# Shaping a nanobody interface on methylmalonyl-CoA epimerase

The target is a methylmalonyl-CoA epimerase from Pseudomonadota, possibly a single domain of the protein.

Target sequence: MSEPISVSGVGQIARTVSDLAQSVAWYSDVLGLRHLYTFGNMAFFECGETRLMLTETEALAPESIVYFSSSDIVGDSNTLIARGVEFVQAPQLVHQHEDGSQEWMGFFNDPDGRPLGLMERRVGN

Starting nanobody: QVQLQESGGGLVQAGGSLRLSCAASGRTESLVAMGWFRQAPGKEREFVAAIFLIGSYRYDADSVKGRFAISRDNAKNTVYLQMNSLKPEDTAVYYCAAQLTYRLFRKEKYYDYWGQGTQVTVSS

Predicted structure:
Amino acid sequence: MSEPISVSGVGQIARTVSDLAQSVAWYSDVLGLRHLYTFGNMAFFECGETRLMLTETEALAPESIVYFSSSDIVGDSNTLIARGVEFVQAPQLVHQHEDGSQEWMGFFNDPDGRPLGLMERRVGN
Amino acid sequence: QVQLQESGGGLVQAGGSLRLSCAASGRTESLVAMGWFRQAPGKEREFVAAIFLIGSYRYDADSVKGRFAISRDNAKNTVYLQMNSLKPEDTAVYYCAAQLTYRLFRKEKYYDYWGQGTQVTVSS
């Protein structure tokens, strides 16, 4: 039997940005993520067990949308709106599971005008 | 609507200092950043400095780094540009500008509101 691989989760997500210092300030001061350190053209943020890496580049790559987990998506979105974050879609129910739990999502733009998500799975009861 | 009013311009000798002020009025709670551009006669308008209105992030153009400092007083809805070690090439009309959305500071197309400008003249 072949040995199974030991992948256990997403360790890090990389995202390109056009201006590293300004994006670092936005992620830390506006979104409230903890900035860990910056090395050269790369900056790293704590995001639960996953590390978020920003890489400065002149040619922005196509991006997967990172969805940040929220324990209060309506409250968090209102706070971000008050801080000037541009929401392109307000939080709304996108799916209800058979056990009654709900998937909620909203979308907002980063300083490069590209989407990021907020998500909350509300326990059905 | 937001209105921006610059003040503090004038004539100063090379090596001197000047402090520009920009007071914002109207729906100022919608602003996320403010900054300064300048335009010398016959030249394109160029970025000077900008600051987020929350947090501590600010950014200065290379041509003024170490000599100019942007700051803010949120209670007065005002940003300042402290200009030290002035040179004749700093002579320009200085414009205050403000952003409604977080976008790159250096691109004038990302600023939604503009002041009328204040003249700064640096004599040799």

The site combines a helical surface of the target (Ala21, Gln22, Ala25, Trp26, Asp29 and Val30), a helix end and loop running from Arg83 to Glu86, and loops carrying Ser18, Asp19, Pro111 and Asp112. The nanobody, numbered sequentially rather than by an antibody scheme, approaches with all three binding loops, CDR1 to CDR3. All structures and binding effects described here are computed, not measured.

Each round modifies the current lead, initially the starting nanobody, and is compared with it.

## The helical face and its flanking loops

V32N is expected to be a much weaker binder. The nanobody's Val32, in CDR1, rests against target Gly84, whereas the asparagine variant yields no reliable model of the complex. Glycine leaves the backbone exposed, and a compact nonpolar group probably covers it better than an amide that needs hydrogen-bond partners.

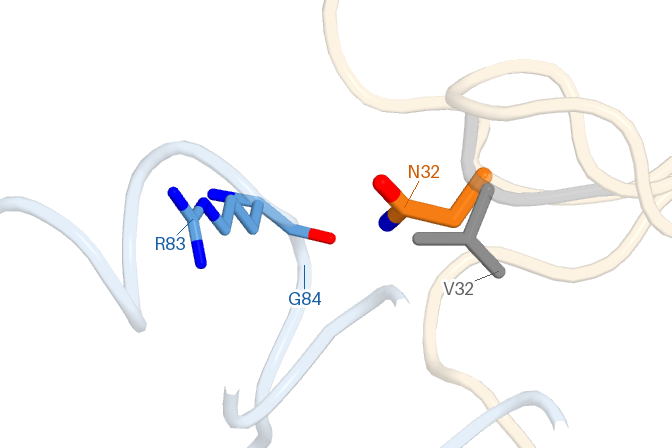
V32N beside target Arg83 and Gly84, with the old side chain in gray, the new one in orange and target residues in blue. Here and below, any dashes link polar atoms that lie close in one sampled model; the text goes by what most predictions agree on, which may be fewer bonds.

Y57F/L104I is predicted to be beneficial and becomes the current lead. In CDR2, Phe57 lies against target Ala21, Gln22 and Ala25 just as tyrosine did. In CDR3, Leu104 only grazed the target, but Ile104 packs against Pro111 and Asp112 and forms a backbone-to-backbone hydrogen bond with Pro111. The binder's Arg103 also settles against Pro111 and its Arg106 bonds to the Ser18 backbone, although its Ile54 loses contact with Arg83. A better-seated CDR3 is a plausible explanation, but neither replacement is tested alone.

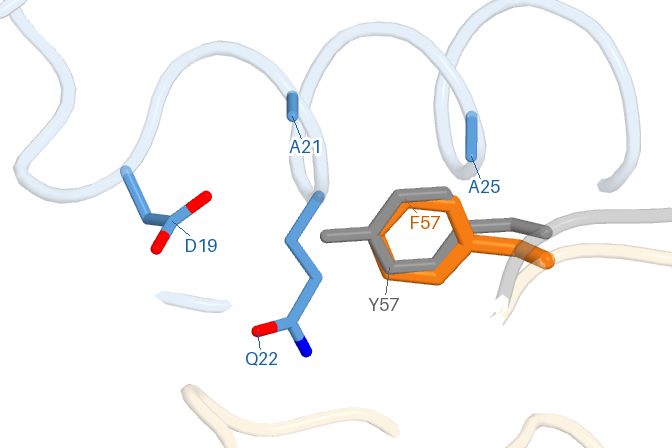
Y57F with target Asp19, Ala21, Gln22 and Ala25.

With F57N/I104S, computed binding goes down sharply, and no dependable pose emerges. Both replacements put smaller polar groups where hydrophobic ones covered the target's helix and Pro111. Either loss could be responsible.

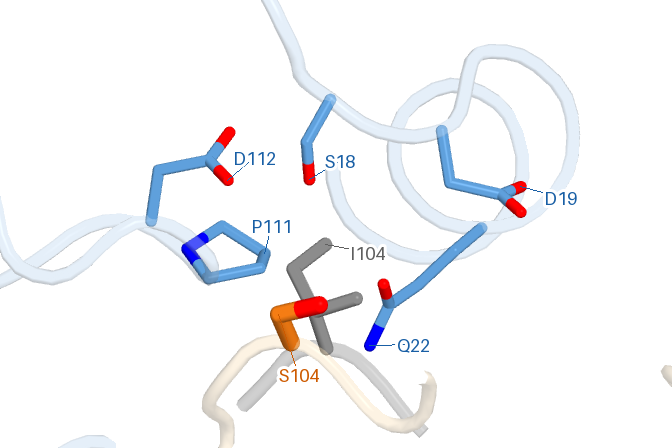
I104S near target Gln22, Pro111 and Asp112.

V32L/F105G is likewise predicted to be strongly deleterious, leaving the complex uncertain. Leucine changes the shape facing target Gly84. Glycine removes the CDR3 ring that lay against target Gln22 and may loosen the backbone that hydrogen-bonded to it.

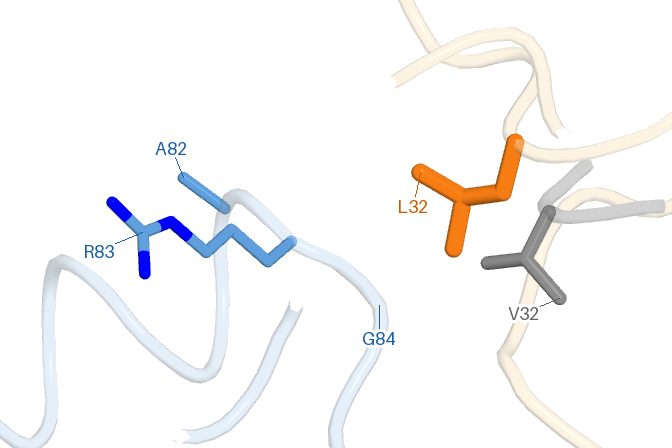
V32L alongside target Ala82, Arg83 and Gly84.

F57L/I104H is expected to be a far weaker binder, again without a credible pose. Leucine keeps position 57 nonpolar but lacks a flat face for the target's two alanines, while histidine brings a polar ring to Pro111. The pair cannot show which matters more.

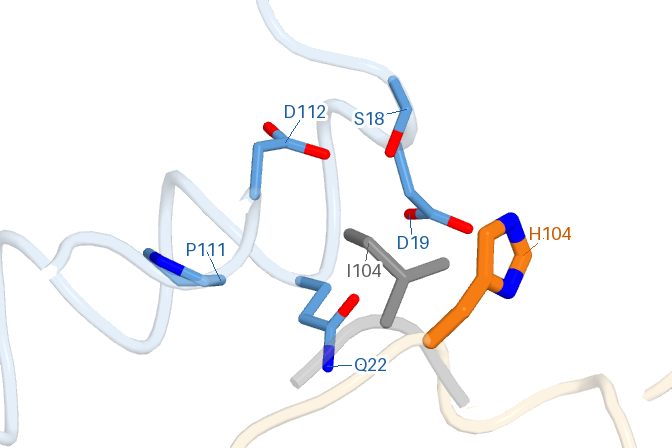
I104H near target Asp19, Pro111 and Asp112.

Computed binding goes down with V32I. Isoleucine still touches target Gly84, but the binder's Arg103 loses its packing against Pro111 as Ile104 gains contact with Asp19. One extra carbon may be enough to shift the nanobody, suggesting that position 32 depends on size as well as hydrophobicity.

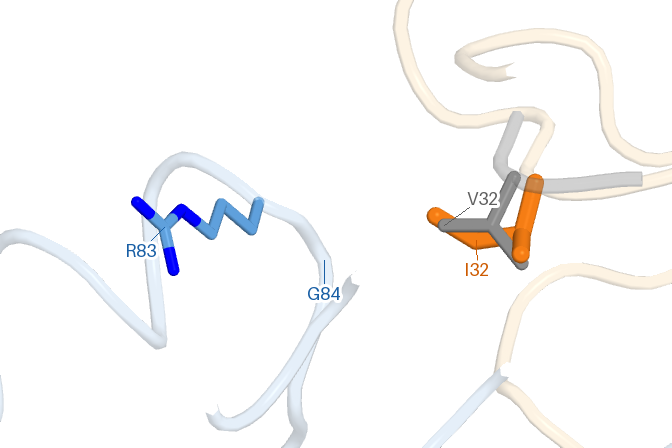
V32I next to target Arg83 and Gly84.

## CDR3 between Asp19 and Gly84

Y59M/Y102E is predicted to be neutral and is not retained. In CDR2, Met59 reaches target Gln22, where tyrosine merely brushed Asp19. In CDR3, Tyr102 covered target Trp26, Val30 and Gly84 and hydrogen-bonded to the Arg83 backbone. Glu102 keeps only the Trp26 packing, but its backbone bonds to that of Gly84. Added contacts from binder residues 103, 104 and 110 may help offset the losses.

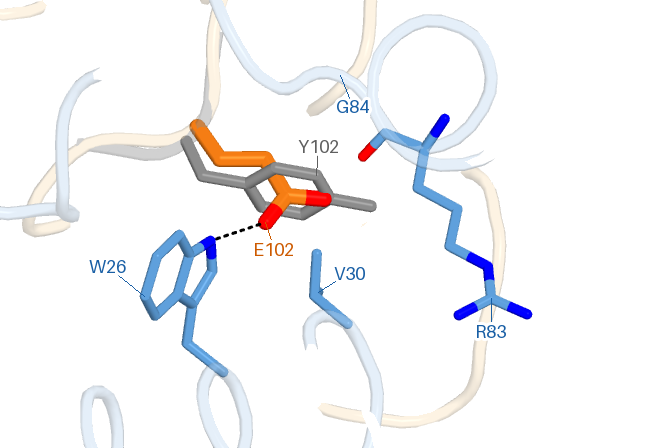
Y102E among target Trp26, Val30, Arg83 and Gly84.

R106L causes a large fall in computed binding, and the model no longer places the nanobody with confidence. The binder's Arg106 formed a salt bridge with target Asp19 and a hydrogen bond to the Ser18 backbone. Leucine can supply neither, so this single replacement points to an important polar anchor.

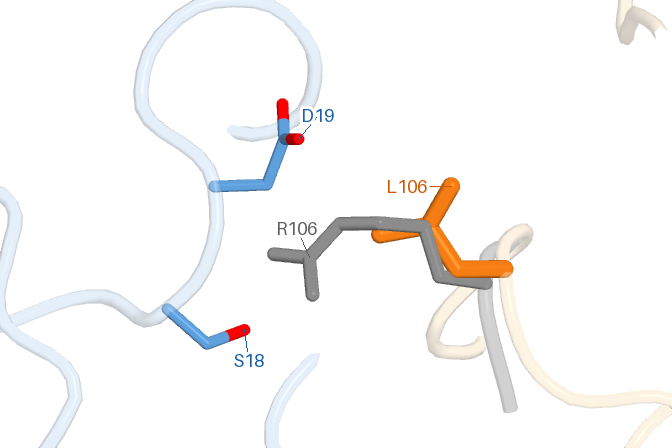
R106L opposite target Ser18 and Asp19.

Y102M leaves computed binding essentially unchanged, and the current lead keeps tyrosine. Methionine packs against target Trp26, Val30, Arg83 and Gly84, trading the hydrogen bond to Arg83 for a backbone one to Gly84. A long, flexible side chain can apparently stand in for the ring.

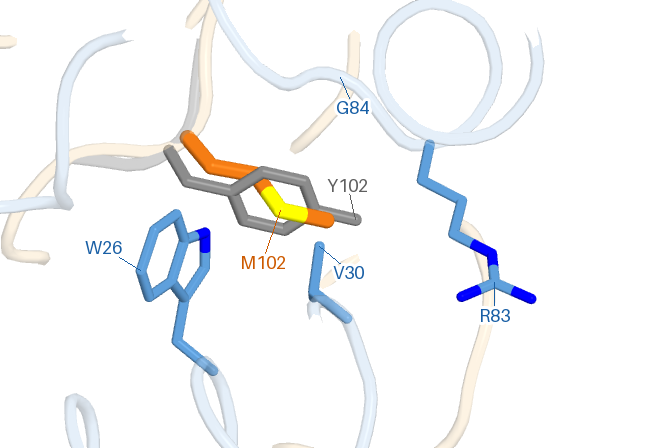
Y102M with target Trp26, Val30, Arg83 and Gly84.

Y102V/R103H is expected to be a much weaker binder. Val102 touches target Trp26 and Gly84 and makes the backbone bond to Gly84, but no longer reaches Val30 or Arg83. His103 preserves the backbone hydrogen bond to target Gln22 while losing arginine's packing and hydrogen bond at Pro111. Shortening two adjacent side chains may remove too much contact at once.

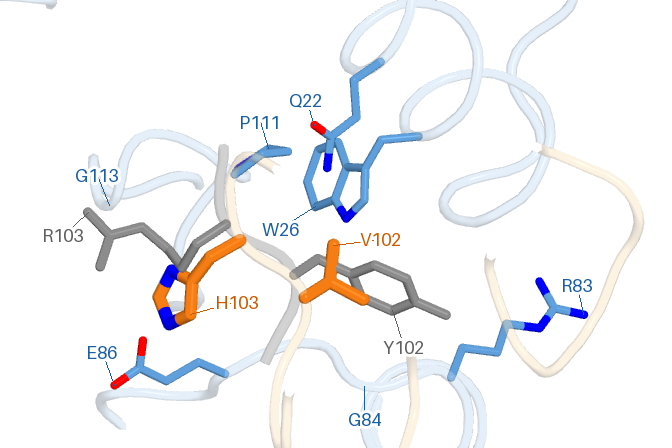
Y102V/R103H amid target Gln22, Trp26, Gly84 and Pro111.

Y102G/R103W is predicted to be severely deleterious, with no trustworthy bound arrangement. Glycine strips away the side chain covering target Trp26, and tryptophan places a rigid, uncharged bulk where arginine reached Pro111. Both could contribute.

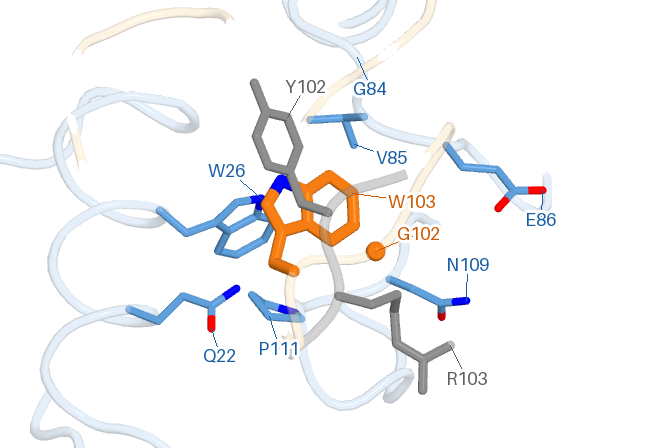
Y102G/R103W laid onto the earlier design's pose, with target Gln22, Trp26, Gly84 and Pro111.

R103F on its own sends computed binding steeply down and also gives no reliable pose. Changing the binder's position 103 is therefore sufficient to disrupt the modelled interface. The nearby target surface includes acidic Glu86, Asp110 and Asp112, which probably suit a flexible cation better than a ring.

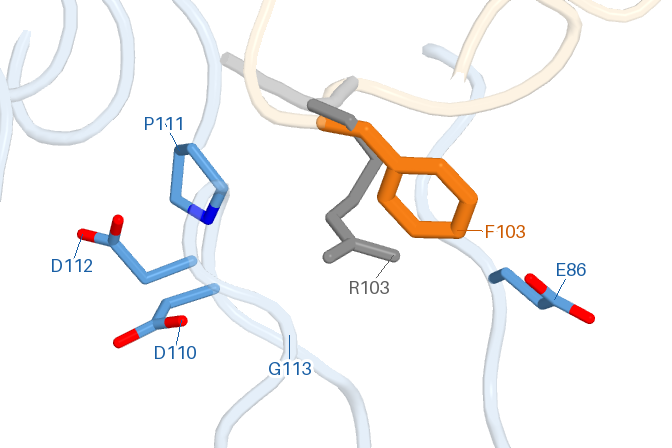
R103F laid onto the earlier design's pose, near target Glu86, Asp110, Pro111 and Asp112.

S30I/R103K is expected to be a stronger binder and takes over as the current lead. In CDR1, Ser30 had no consistent contact, and Ile30 only skims target Ile81, Ala82 and Gly84. Lys103 keeps the positive charge and the backbone bond to target Gln22, but gives up both Pro111 interactions. Those interactions are thus dispensable in this pairing, although the contacts do not explain the gain or assign it to either replacement.

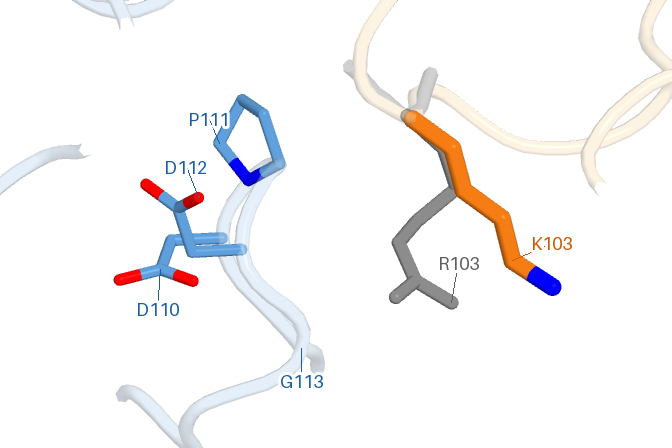
R103K beside target Asp110, Pro111, Asp112 and Gly113.

## The acidic edges at Glu86 and Asp29

I54G/T101N is predicted to be neutral and is set aside. Gly54 in CDR2 loses the contact with target Arg83 that isoleucine makes in the current lead. In CDR3, Thr101 hydrogen-bonded to target Glu86, whereas Asn101 packs against it and bonds to the Gly84 backbone. The binder's Lys103 gains contact with Pro111, and its Tyr102 loses contact with Gly84. These gains and losses may roughly cancel.

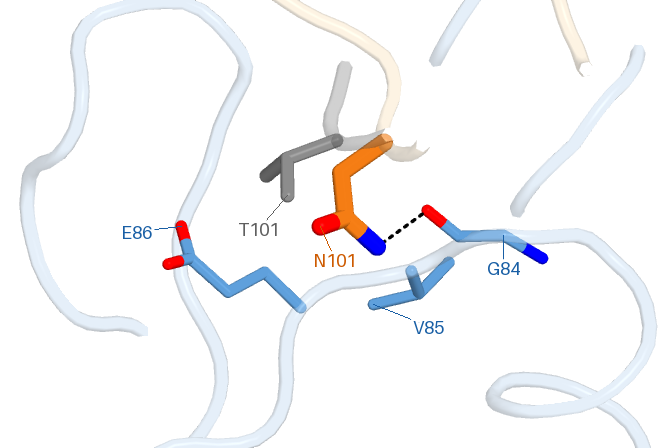
T101N with target Gly84, Val85 and Glu86.

Computed binding goes up with G55S, which joins the current lead. The binder's Gly55, in CDR2, scarcely met target Asp29, but serine both packs against it and forms a hydrogen bond. A small hydroxyl suits a carboxylate, and this isolated replacement makes the new interaction a likely source of the benefit.

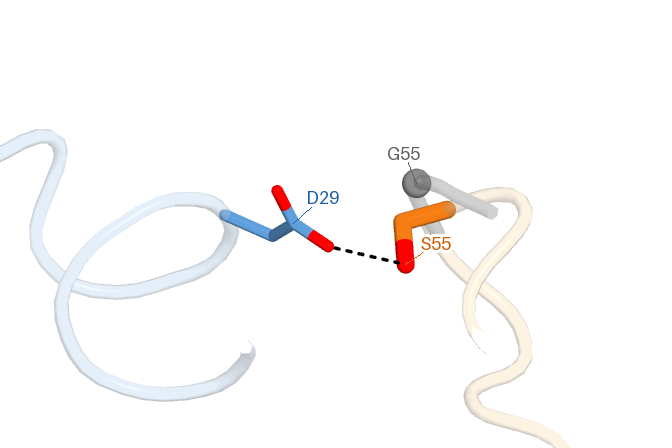
G55S facing target Asp29.

T101V is predicted to be strongly deleterious. Threonine and valine both pack against target Glu86, and the binder's Lys103 even gains a salt bridge to that residue, so the contacts alone do not account for the decline. Valine swaps a hydroxyl for a methyl group, which may be costly beside a carboxylate. This would fit the tolerance of polar asparagine in the earlier pair.

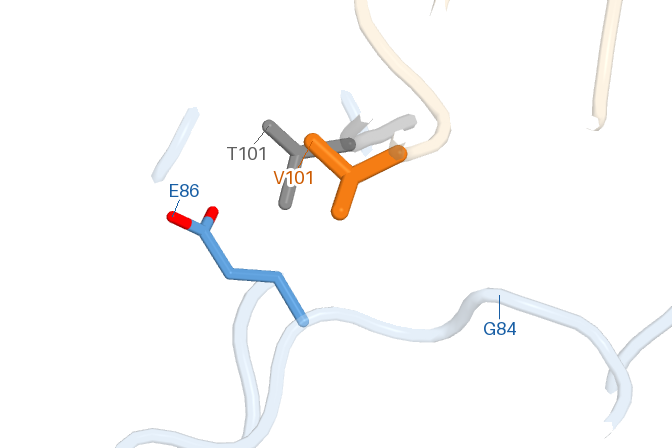
T101V near target Gly84 and Glu86.

## The assembled interface

The best design carries S30I/G55S/Y57F/R103K/L104I. It is expected to be a much stronger binder than the starting nanobody, and its interface is modelled with confidence.

Best design: QVQLQESGGGLVQAGGSLRLSCAASGRTEILVAMGWFRQAPGKEREFVAAIFLISSFRYDADSVKGRFAISRDNAKNTVYLQMNSLKPEDTAVYYCAAQLTYKIFRKEKYYDYWGQGTQVTVSS

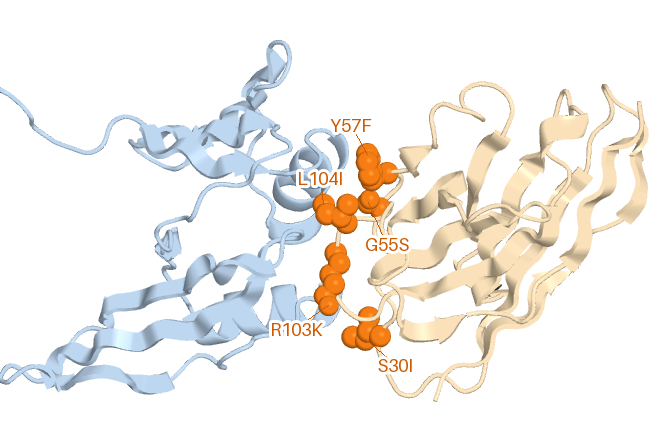
The whole final complex, with the target in pale blue, the binder in pale orange and side chains that differ from the start as orange spheres.

## What the target asks of a binder

The predictions favor nonpolar packing bordered by polar partners for the target's acidic residues. On the binder, Phe52 and Phe57 cover the helix around Ala25, Val32 fits against Gly84, and tyrosine or methionine at 102 spans Trp26, Val30 and Gly84. Ile104 meets the target's Pro111, while Phe105 and the backbone of residue 103 engage Gln22. Around this core, the predictions favor Arg106 opposite Asp19, Ser55 opposite Asp29, a small polar residue at 101 beside Glu86, and lysine or arginine at 103.

They argue against enlarging Val32 or making it polar, placing a ring at 103, and putting hydrophobic side chains at 101 or 106. Replacing Phe57, Ile104 or Phe105 also looks risky, although that evidence comes only from paired replacements.